# Antibody edits at the surface of a bacterial histidine kinase

The antibody Fv covered a surface of a bacterial histidine kinase made of exposed loops, two helical patches and nearby strand residues, mixing charged and hydrophobic side chains. All structures and binding effects here were computed, and experiments would be needed to confirm them.

Target: MTLVRDVMTPGPRCVDEHKTLVEAAQLLESLDVGALPIRGDDNRLIGMLTDRDIVVKCLARGGDPATTRAGELAEGVPVTVGADDDVFAVLETMKRHKVRRVPIVEGHDLVGIVSQADIAVALAPQLAGETVAEISE

Starting Fv: VH: EVQLQQSGPELVKPGASVKMSCKASGYIFLKYDMNWVKQSHGKSLEWIGRIKPLDDKTFYNQKFKGKATLTVDKSSRTAHMELRSLTSADSALYFCVRANPESPSGMPYWGQGTTVTVSS VL: DILLTQSPAILSVSPGERVSFSCRASQSVSDDLHWYQQRTNGSPRLVIKYATTLESGIPSRFSGSGSGTDFTLSINSVESEDIADYYCQQDFIRPQTFGGGTKLEIK

The predicted pose of the binder on its target:
């Protein structure tokens, strides 16, 4: 069994819930990522913010990204996987929720992030006797 | 432990090109970006650019577009930087620096640097 | 490009004194400002990340403060091993940029 903590990127870059969408957009561009975890008080994960969210949930609705906070775009219960879960739980979560990146938690604390590429790179040798295409989609 | 071992010093003529290497160990090469930083005359630091080993995507400081070319060799876990059309202004210490776009923390892991000296 | 102006260029202090390094950004970089120590013949070493967070393995005498455009690195009791050049760096807006550095000397 391969644990998620063994394949995840620990200490992921996030955006604090109180940062503006302009600040978040600049960080997305600077890091060249499409999504960032939204961090609440006490290092809690409260959601994921995507570049698409900024367009659809702020700009398209006539909002002002200079005054809208990242936490305002957090909706529902965040999609997560635990650090001590089996790595295949991440793949199932990606398929079920149609996401490419999954934040990893211990309790409510954000401790890592996993992408499809992380899984493919980390598990390619381990999957020689199993179907790599099935995990990668 | 993360280690970045850079190639040795280069003495080159004006107008030539040089290609230096940065061999990575102690981590999964494809999961992290490789950055390059120029340090002129022991003081001024400038970010040159970065490369993503997974898909070879590159990002360049506009100042270095056309001057620097970043590549990776995934099989040997080695990043390369080529500097072309060298002038005395290119004489500097060049660092490779591993950064993690998923875990940004400034630039925590630096190579030892490669000195390039351009002389006529 | 974001200009980071460090001042002064040289700090000369006695052992045990408190010292502060200044970094000013030409526009807001939020809290995405990091500090590095570079000893003679060494590579830069991350000391403070996100303006205020001490990097693992760095002595607790180092601290950072500020946000937006004005940032400070402090050493509350300078030791001889702290002799180095200190640089600030922002990664809020591409291209990432560095300050010109401040040299710390011990009298």
């Amino acid at each position: 069994m391969t644990l998620v903590r063994d394949v995840m990127t620990p200490g992921p870059r996030c955006v604090d819930e109180h940062k503006t969408l302009v600040e978040a957009a600049q960080l997305l561009e600077s890091l060249d990522v499409g999504a960032l975890p939204i961090r609440g008080d006490d290092n809690r994960l409260i959601g994921m913010l995507t570049d698409r969210d900024i367009v659809v949930k702020c700009l398209a609705r006539g909002g002002d990204p200079a005054t809208t906070r990242a936490g305002e775009l957090a909706e529902g219960v965040p999609v997560t996987v635990g650090a001590d879960d089996d790595v295949f739980a991440v793949l199932e979560t990606m398929k079920r929720h149609k996401v490419r990146r999954v934040p990893i938690v211990e309790g409510h604390d954000l401790v890592g992030i996993v992408s499809q590429a992380d899984i493919a790179v980390a598990l390619a040798p381990q999957l020689a006797g199993e179907t790599v295409a099935e995990i990668s989609e | 432990e993360v280690q970045l071992q850079q190639s040795g010093p280069e003495l080159v003529k004006p107008g030539a090109s040089v290609k230096m290497s940065c061999k990575a160990s102690g981590y999964i090469f494809l999961k992290y970006d490789m950055n390059w930083v120029k340090q002129s005359h022991g003081k001024s630091l400038e970010w040159i650019g970065r490369i993503k080993p997974l898909d070879d995507k590159t990002f360049y400081n506009q100042k270095f577009k056309g001057k620097a070319t970043l590549t990776v060799d995934k099989s040997s876990r080695t990043a390369h930087m080529e500097l072309r059309s060298l002038t005395s202004a290119d004489s500097a210490l060049y660092f490779c620096v591993r950064a993690n776009p998923e875990s940004p923390s400034g630039m925590p892991y630096w190579g030892q640097g490669t000195t390039v000296t351009v002389s006529s | 490009d974001i200009l980071l102006t460090q001042s002064p260029a040289i700090l000369s202090v006695s052992p045990g004194e408190r010292v502060s390094f200044s970094c000013r950004a030409s526009q807001s970089v939020s809290d995405d400002l990091h500090w590095y120590q570079q000893r003679t013949n060494g590579s830069p070493r991350l000391v403070i990340k996100y303006a205020t967070t001490l990097e693992s393995g760095i002595p607790s005498r180092f601290s950072g403060s500020g946000s937006g455009t004005d940032f400070t690195l402090s050493i509350n009791s300078v030791e001889s091993e702290d002799i180095a050049d200190y640089y600030c760096q922002q990664d809020f807006i591409r291209p990432q940029t560095f300050g010109g550095g401040t040299k710390l000397e011990i009298k």

H: and L: mark the antibody's heavy and light chains, each numbered sequentially, and unprefixed residues belong to the target. Each variant was compared with the parent sequence, the best design up to that point.

## 1. H:Lys31, H:Leu54 and H:Ser103

Changing H:lysine 31 to arginine, H:leucine 54 to alanine and H:serine 103 to glutamate gave a poorer predicted binder. The original residues, one in each heavy-chain CDR, had respectively hydrogen-bonded to the Val7 backbone, packed against Ala117 and hydrogen-bonded to the Gly11 backbone. The variant could not be placed reliably, leaving the cause unresolved.

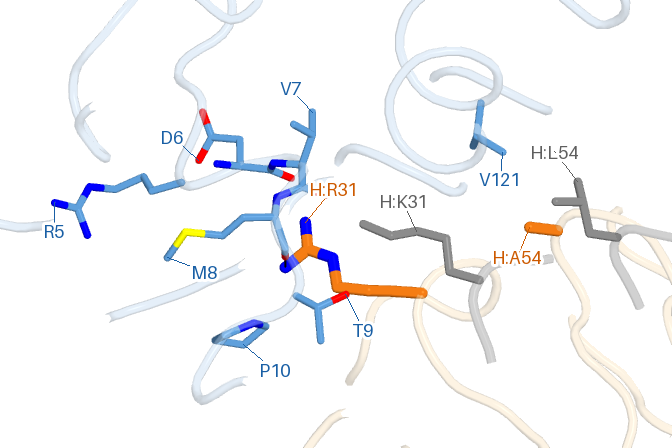
H:lysine 31 to arginine and H:leucine 54 to alanine are shown with Val7 and Val121, with old side chains gray, new ones orange and target residues blue. Only one of the repeated predictions is pictured each time, with dashes for its possible hydrogen bonds; only those that persist from model to model count as bonds in the text.

## 2. H:Ile28, H:Lys31 and H:Glu102

Together, H:isoleucine 28 to valine, H:lysine 31 to arginine and H:glutamate 102 to proline were predicted to be damaging. In CDR-H3, H:Glu102 had packed against Thr9 and Ile113, formed a salt bridge with Arg101 and paired backbones with Arg13. Proline lacks both the charge and a backbone NH, which may have mattered, but no dependable pose emerged and the two CDR-H1 edits could have contributed.

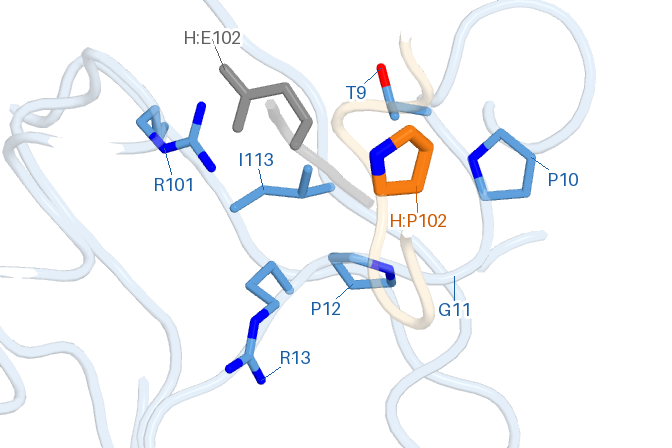
H:glutamate 102 to proline is shown with Thr9, Arg13, Arg101 and Ile113.

## 3. H:Lys52, H:Glu102 and L:Ile93

The variant with H:lysine 52 to arginine, H:glutamate 102 to tyrosine and L:isoleucine 93 to threonine was a poorer predicted binder. H:Lys52 in CDR-H2 had only grazed Leu31 and Asp32, while L:Ile93 in CDR-L3 had rested against Gln26. The acid facing Arg101 was again removed, although the uncertain pose prevented assigning blame.

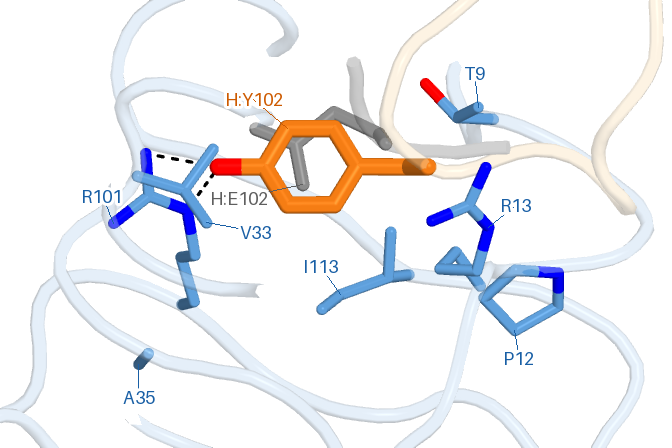
H:glutamate 102 to tyrosine is shown with Arg13, Val33 and Arg101.

## 4. L:Asp32

Changing L:aspartate 32 to serine was predicted to be advantageous, and this variant became the parent sequence. The CDR-L1 aspartate had formed a salt bridge with Arg13, whereas serine made only marginal contact. The contacts did not explain the gain, though a small neutral residue may have been easier to accommodate there.

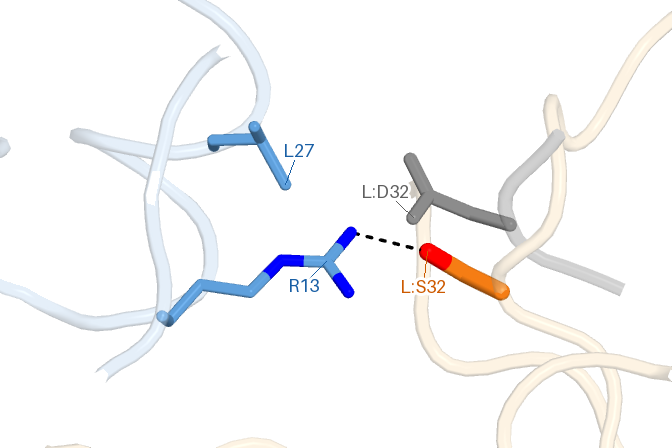
L:aspartate 32 to serine is shown with Arg13 and Leu27.

## 5. H:Glu102

On its own, H:glutamate 102 to tyrosine was predicted to be damaging. This one edit sufficed to leave the binding mode uncertain. A bulky, neutral ring cannot reproduce the salt bridge with Arg101, suggesting that the glutamate helped anchor CDR-H3.

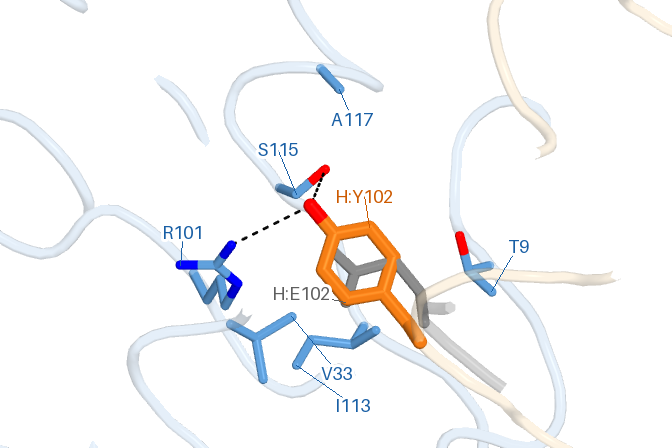
H:glutamate 102 to tyrosine is shown with Thr9, Arg101 and Ile113.

## 6. H:Asn100, H:Pro104 and L:Arg94

Combining H:asparagine 100 to histidine, H:proline 104 to isoleucine and L:arginine 94 to isoleucine produced a better predicted binder, and all three were carried forward. In CDR-H3, H:His100 packed against Thr9, which asparagine had scarcely reached. H:Ile104 replaced proline's packing against Pro12 and Arg13 with packing and a backbone hydrogen bond at Gly11, plausibly using its newly available NH. In CDR-L3, L:Ile94 rested against Ser30, giving up arginine's salt bridge and hydrogen bond with Glu29.

Elsewhere, H:Glu102 moved its packing from Thr9 to Val33, and H:Lys31 lost a salt bridge with Asp118. No edit could be credited separately.

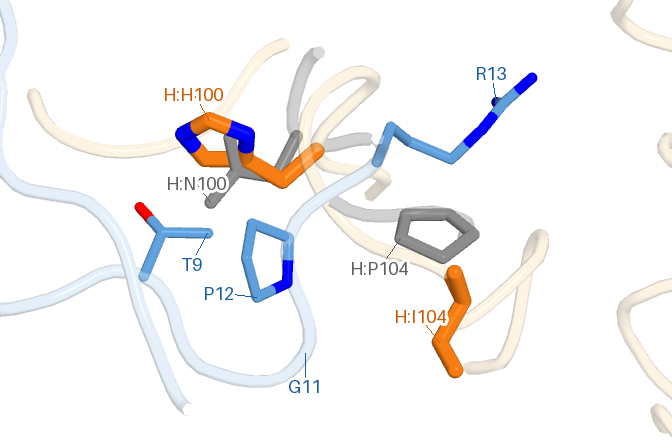
H:proline 104 to isoleucine and H:asparagine 100 to histidine are shown with Thr9, Gly11, Pro12 and Arg13.

## 7. H:Arg50, H:Pro101 and L:Phe92

With H:arginine 50 to tyrosine, H:proline 101 to tryptophan and L:phenylalanine 92 to lysine, the variant was a much poorer predicted binder. H:Arg50 in CDR-H2 had hydrogen-bonded to the Ser30 backbone, and L:Phe92 in CDR-L3 had covered Glu23, Gln26 and Leu27. Losing these contacts or crowding CDR-H3 with tryptophan could have been responsible, but there was no trustworthy pose to inspect.

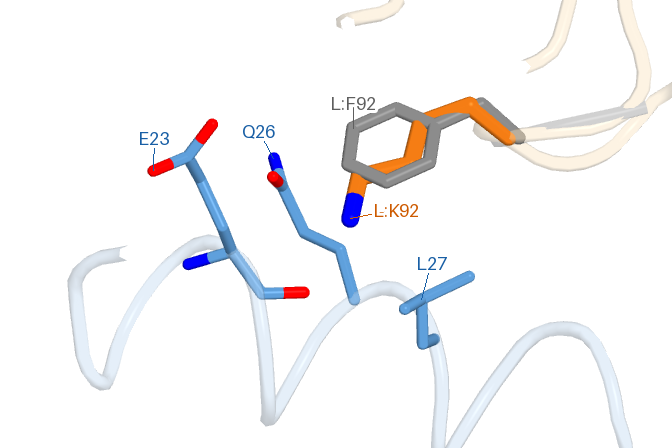
L:phenylalanine 92 to lysine is shown with Glu23, Gln26 and Leu27, with the variant overlaid on the earlier design's pose.

## 8. H:Lys52, H:His100 and L:Asp91

The set of H:lysine 52 to arginine, H:histidine 100 to glutamate and L:aspartate 91 to threonine was predicted to be severely damaging. It removed the ring lying against Thr9 and the CDR-L3 acid that formed a salt bridge with Arg13. Either loss may have counted, but the complex could not be modelled reliably.

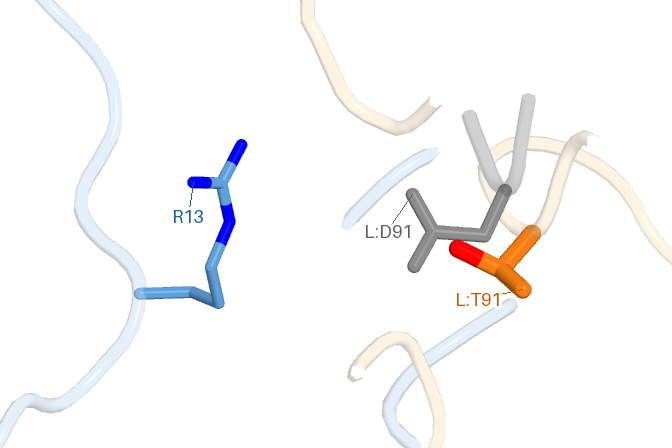
L:aspartate 91 to threonine is shown with Arg13.

## 9. H:Phe59, H:Glu102 and H:Ile104

A variant carrying H:phenylalanine 59 to lysine, H:glutamate 102 to tryptophan and H:isoleucine 104 to histidine was a poorer predicted binder. The pose shifted. Tryptophan packed against Thr9, Val33, Ala35, Arg101 and Ile113 and kept the backbone bond to Arg13, but could not form the salt bridge. H:His104 left Gly11 for Leu31, and H:Lys59 in CDR-H2 only brushed Asp32, where phenylalanine had packed.

The salt bridges from H:Lys57 to Asp32 and L:Asp91 to Arg13 also disappeared, though L:Asp31 gained one with Arg13. Broader packing apparently did not offset the combined losses.

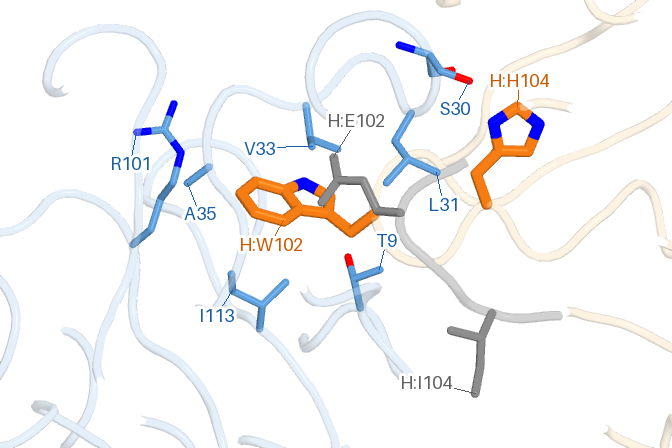
H:glutamate 102 to tryptophan and H:isoleucine 104 to histidine are shown with Leu31, Val33, Arg101 and Ile113.

## 10. H:Glu102

Changing H:glutamate 102 to arginine was predicted to be damaging. Arginine hydrogen-bonded to the Asp32 backbone, abandoning glutamate's contacts with Arg13, Val33 and Arg101. H:Ser103 took over the backbone pairing with Arg13, while H:His100 lost its packing against Thr9. Reversing the charge beside Arg101 probably drove this rearrangement.

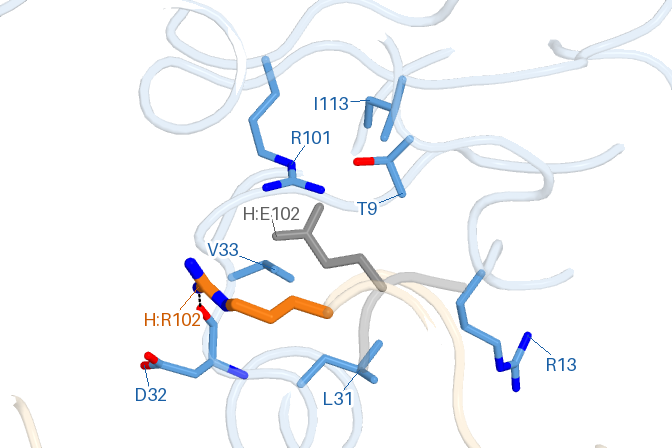
H:glutamate 102 to arginine is shown with Arg13, Asp32 and Arg101.

## 11. H:Phe59, L:Tyr50 and L:Phe92

Making H:phenylalanine 59 to serine, L:tyrosine 50 to phenylalanine and L:phenylalanine 92 to isoleucine together yielded a poorer predicted binder. L:Phe50 in CDR-L2 still packed against Arg13, but H:Ser59 lost Asp32, and L:Ile92 kept Leu27 without reaching Glu23 or Gln26. H:Ile104 also released Gly11. Reduced aromatic coverage was a plausible cause, though no edit was isolated.

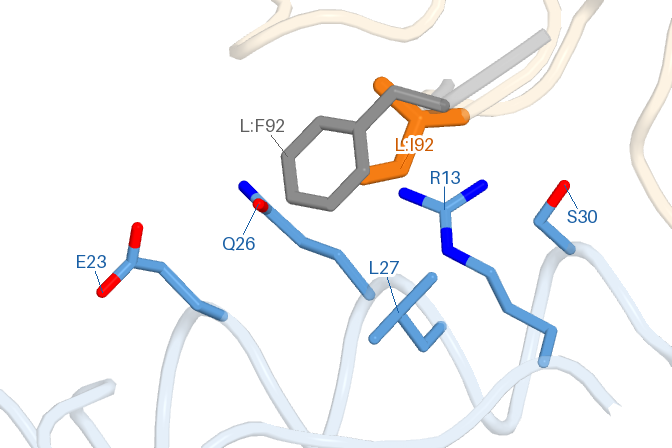
L:phenylalanine 92 to isoleucine is shown with Glu23, Gln26 and Leu27.

## 12. L:Asp91

The edit of L:aspartate 91 to leucine was predicted to be damaging. Its backbone hydrogen bond to Ser30 survived, but the salt bridge with Arg13 did not. A new hydrogen bond from L:Ser30 to Lys19 was apparently insufficient compensation. Unlike the acid removed from L:32, this one seemed a useful partner for Arg13.

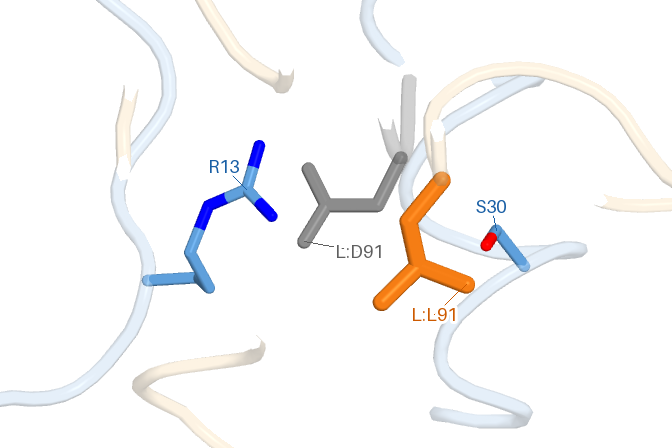
L:aspartate 91 to leucine is shown with Arg13 and Ser30.

## 13. H:Arg50, H:Lys52 and H:Glu102

Changing H:arginine 50 to tryptophan, H:lysine 52 to histidine and H:glutamate 102 to glutamine gave a far poorer predicted binder. Glutamine kept glutamate's shape without its charge for Arg101, and tryptophan displaced the arginine that had bonded to the Ser30 backbone. No convincing pose was found, and the effects could not be separated.

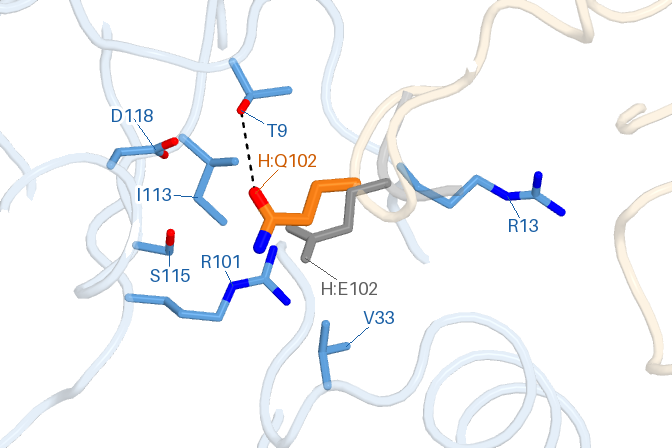
H:glutamate 102 to glutamine is shown with Arg13, Val33 and Arg101.

## 14. H:Ser105

Changing H:serine 105 to aspartate gave a far better predicted binder, which became the parent sequence. Neither residue touched the target consistently. However, the backbones of H:Pro101 and L:Asp91 gained hydrogen bonds to Arg13, and H:Ile104 packed against it as L:Tyr50 lost that packing. The effect appeared indirect, perhaps arising from the shape of CDR-H3 or added negative charge in the region of Arg13.

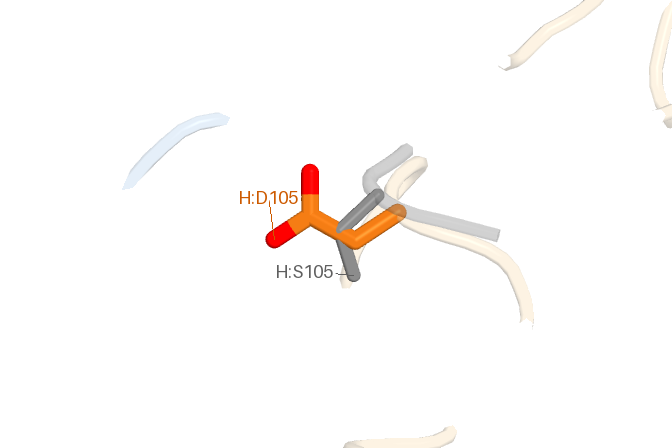
H:serine 105 to aspartate is shown, with no target residue near enough to be drawn.

## 15. L:Phe92

The edit of L:phenylalanine 92 to tyrosine was predicted to be tolerated, with essentially no change, and was not adopted. Tyrosine kept the Leu27 packing and hydrogen-bonded to the Glu23 backbone, while its own backbone bonded to Ser30. These gains may have balanced the lost packing against Glu23 and Gln26.

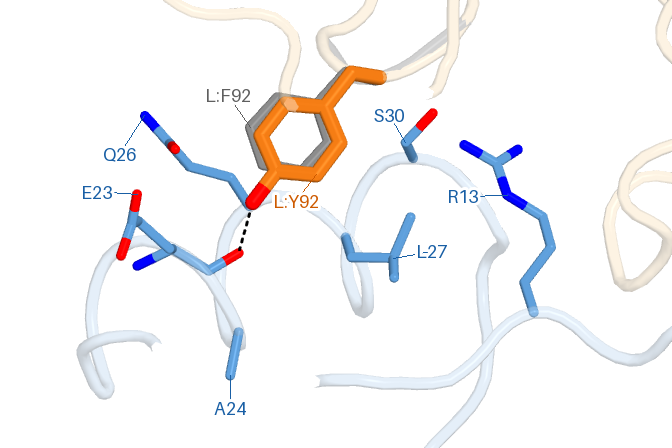
L:phenylalanine 92 to tyrosine is shown with Glu23, Gln26, Leu27 and Ser30.

## 16. H:Ile28

Changing H:isoleucine 28 to tryptophan was predicted to be neutral, so the parent sequence stayed. The larger CDR-H1 side chain packed against Val121 and Ala122, where isoleucine had only grazed Val121, and H:Lys31 gained a hydrogen bond to Thr9. Extra contact at this helical patch seemed to add little.

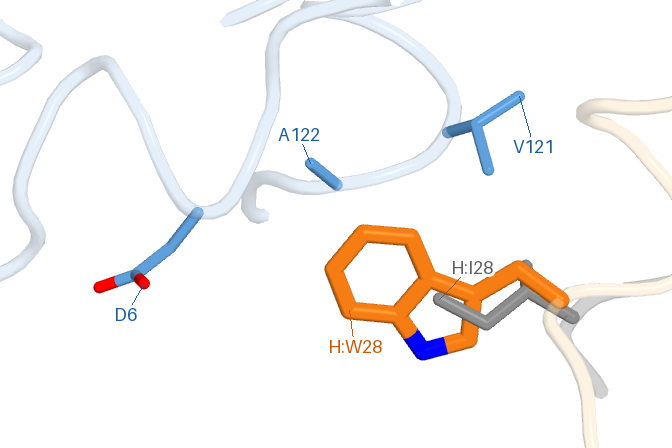
H:isoleucine 28 to tryptophan is shown with Val121 and Ala122.

## 17. H:Glu102

Changing H:glutamate 102 to lysine was predicted to be strongly damaging. Lysine preserved the Arg13 backbone bond and Val33 packing, but put a positive charge beside Arg101. Hydrogen bonds from H:His100 to Thr9 and L:Ser32 to Arg13 were also lost. Repulsion in place of a salt bridge was the likeliest explanation.

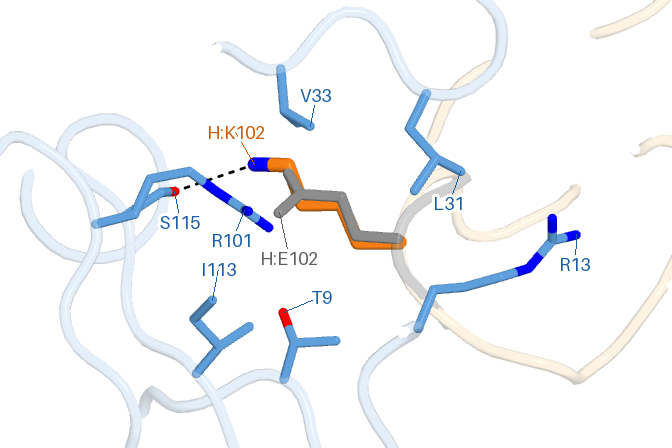
H:glutamate 102 to lysine is shown with Arg13, Val33 and Arg101.

## The resulting design

Variant 14 was best overall, a far better predicted binder than the starting Fv, with a confidently modelled interface. It carried L:Ser32, H:His100, H:Ile104, L:Ile94 and H:Asp105.

Final Fv: VH: EVQLQQSGPELVKPGASVKMSCKASGYIFLKYDMNWVKQSHGKSLEWIGRIKPLDDKTFYNQKFKGKATLTVDKSSRTAHMELRSLTSADSALYFCVRAHPESIDGMPYWGQGTTVTVSS VL: DILLTQSPAILSVSPGERVSFSCRASQSVSDSLHWYQQRTNGSPRLVIKYATTLESGIPSRFSGSGSGTDFTLSINSVESEDIADYYCQQDFIIPQTFGGGTKLEIK

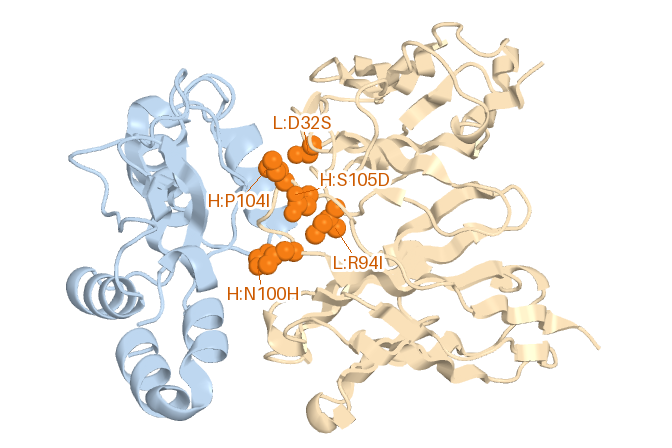
The whole final complex is shown with the target pale blue, the binder pale orange and side chains that differ from the start as orange spheres.

## What this target wants from a binder

The predictions favored glutamate at H:102 opposite Arg101, with CDR-H3 backbone bonds to Gly11 and Arg13. Around Arg13 they favored aspartate at L:91 but serine at L:32, which hydrogen-bonded to it in the final model. Aspartate at H:105 helped without direct contact. H:His100, H:Ile104 and L:Ile94 were favored as a group.

Phenylalanine and tyrosine at L:92 served about equally against the Glu23–Leu27 helix. H:Arg50 at Ser30, H:Phe59 and H:Lys57 at Asp32, and H:Leu54 at Ala117 and Val121 also supported the modelled interface, though none was tested alone.

The predictions argued against positive or bulky aromatic residues at H:102, against leucine at L:91, and against trading either position's salt bridge for hydrophobic bulk.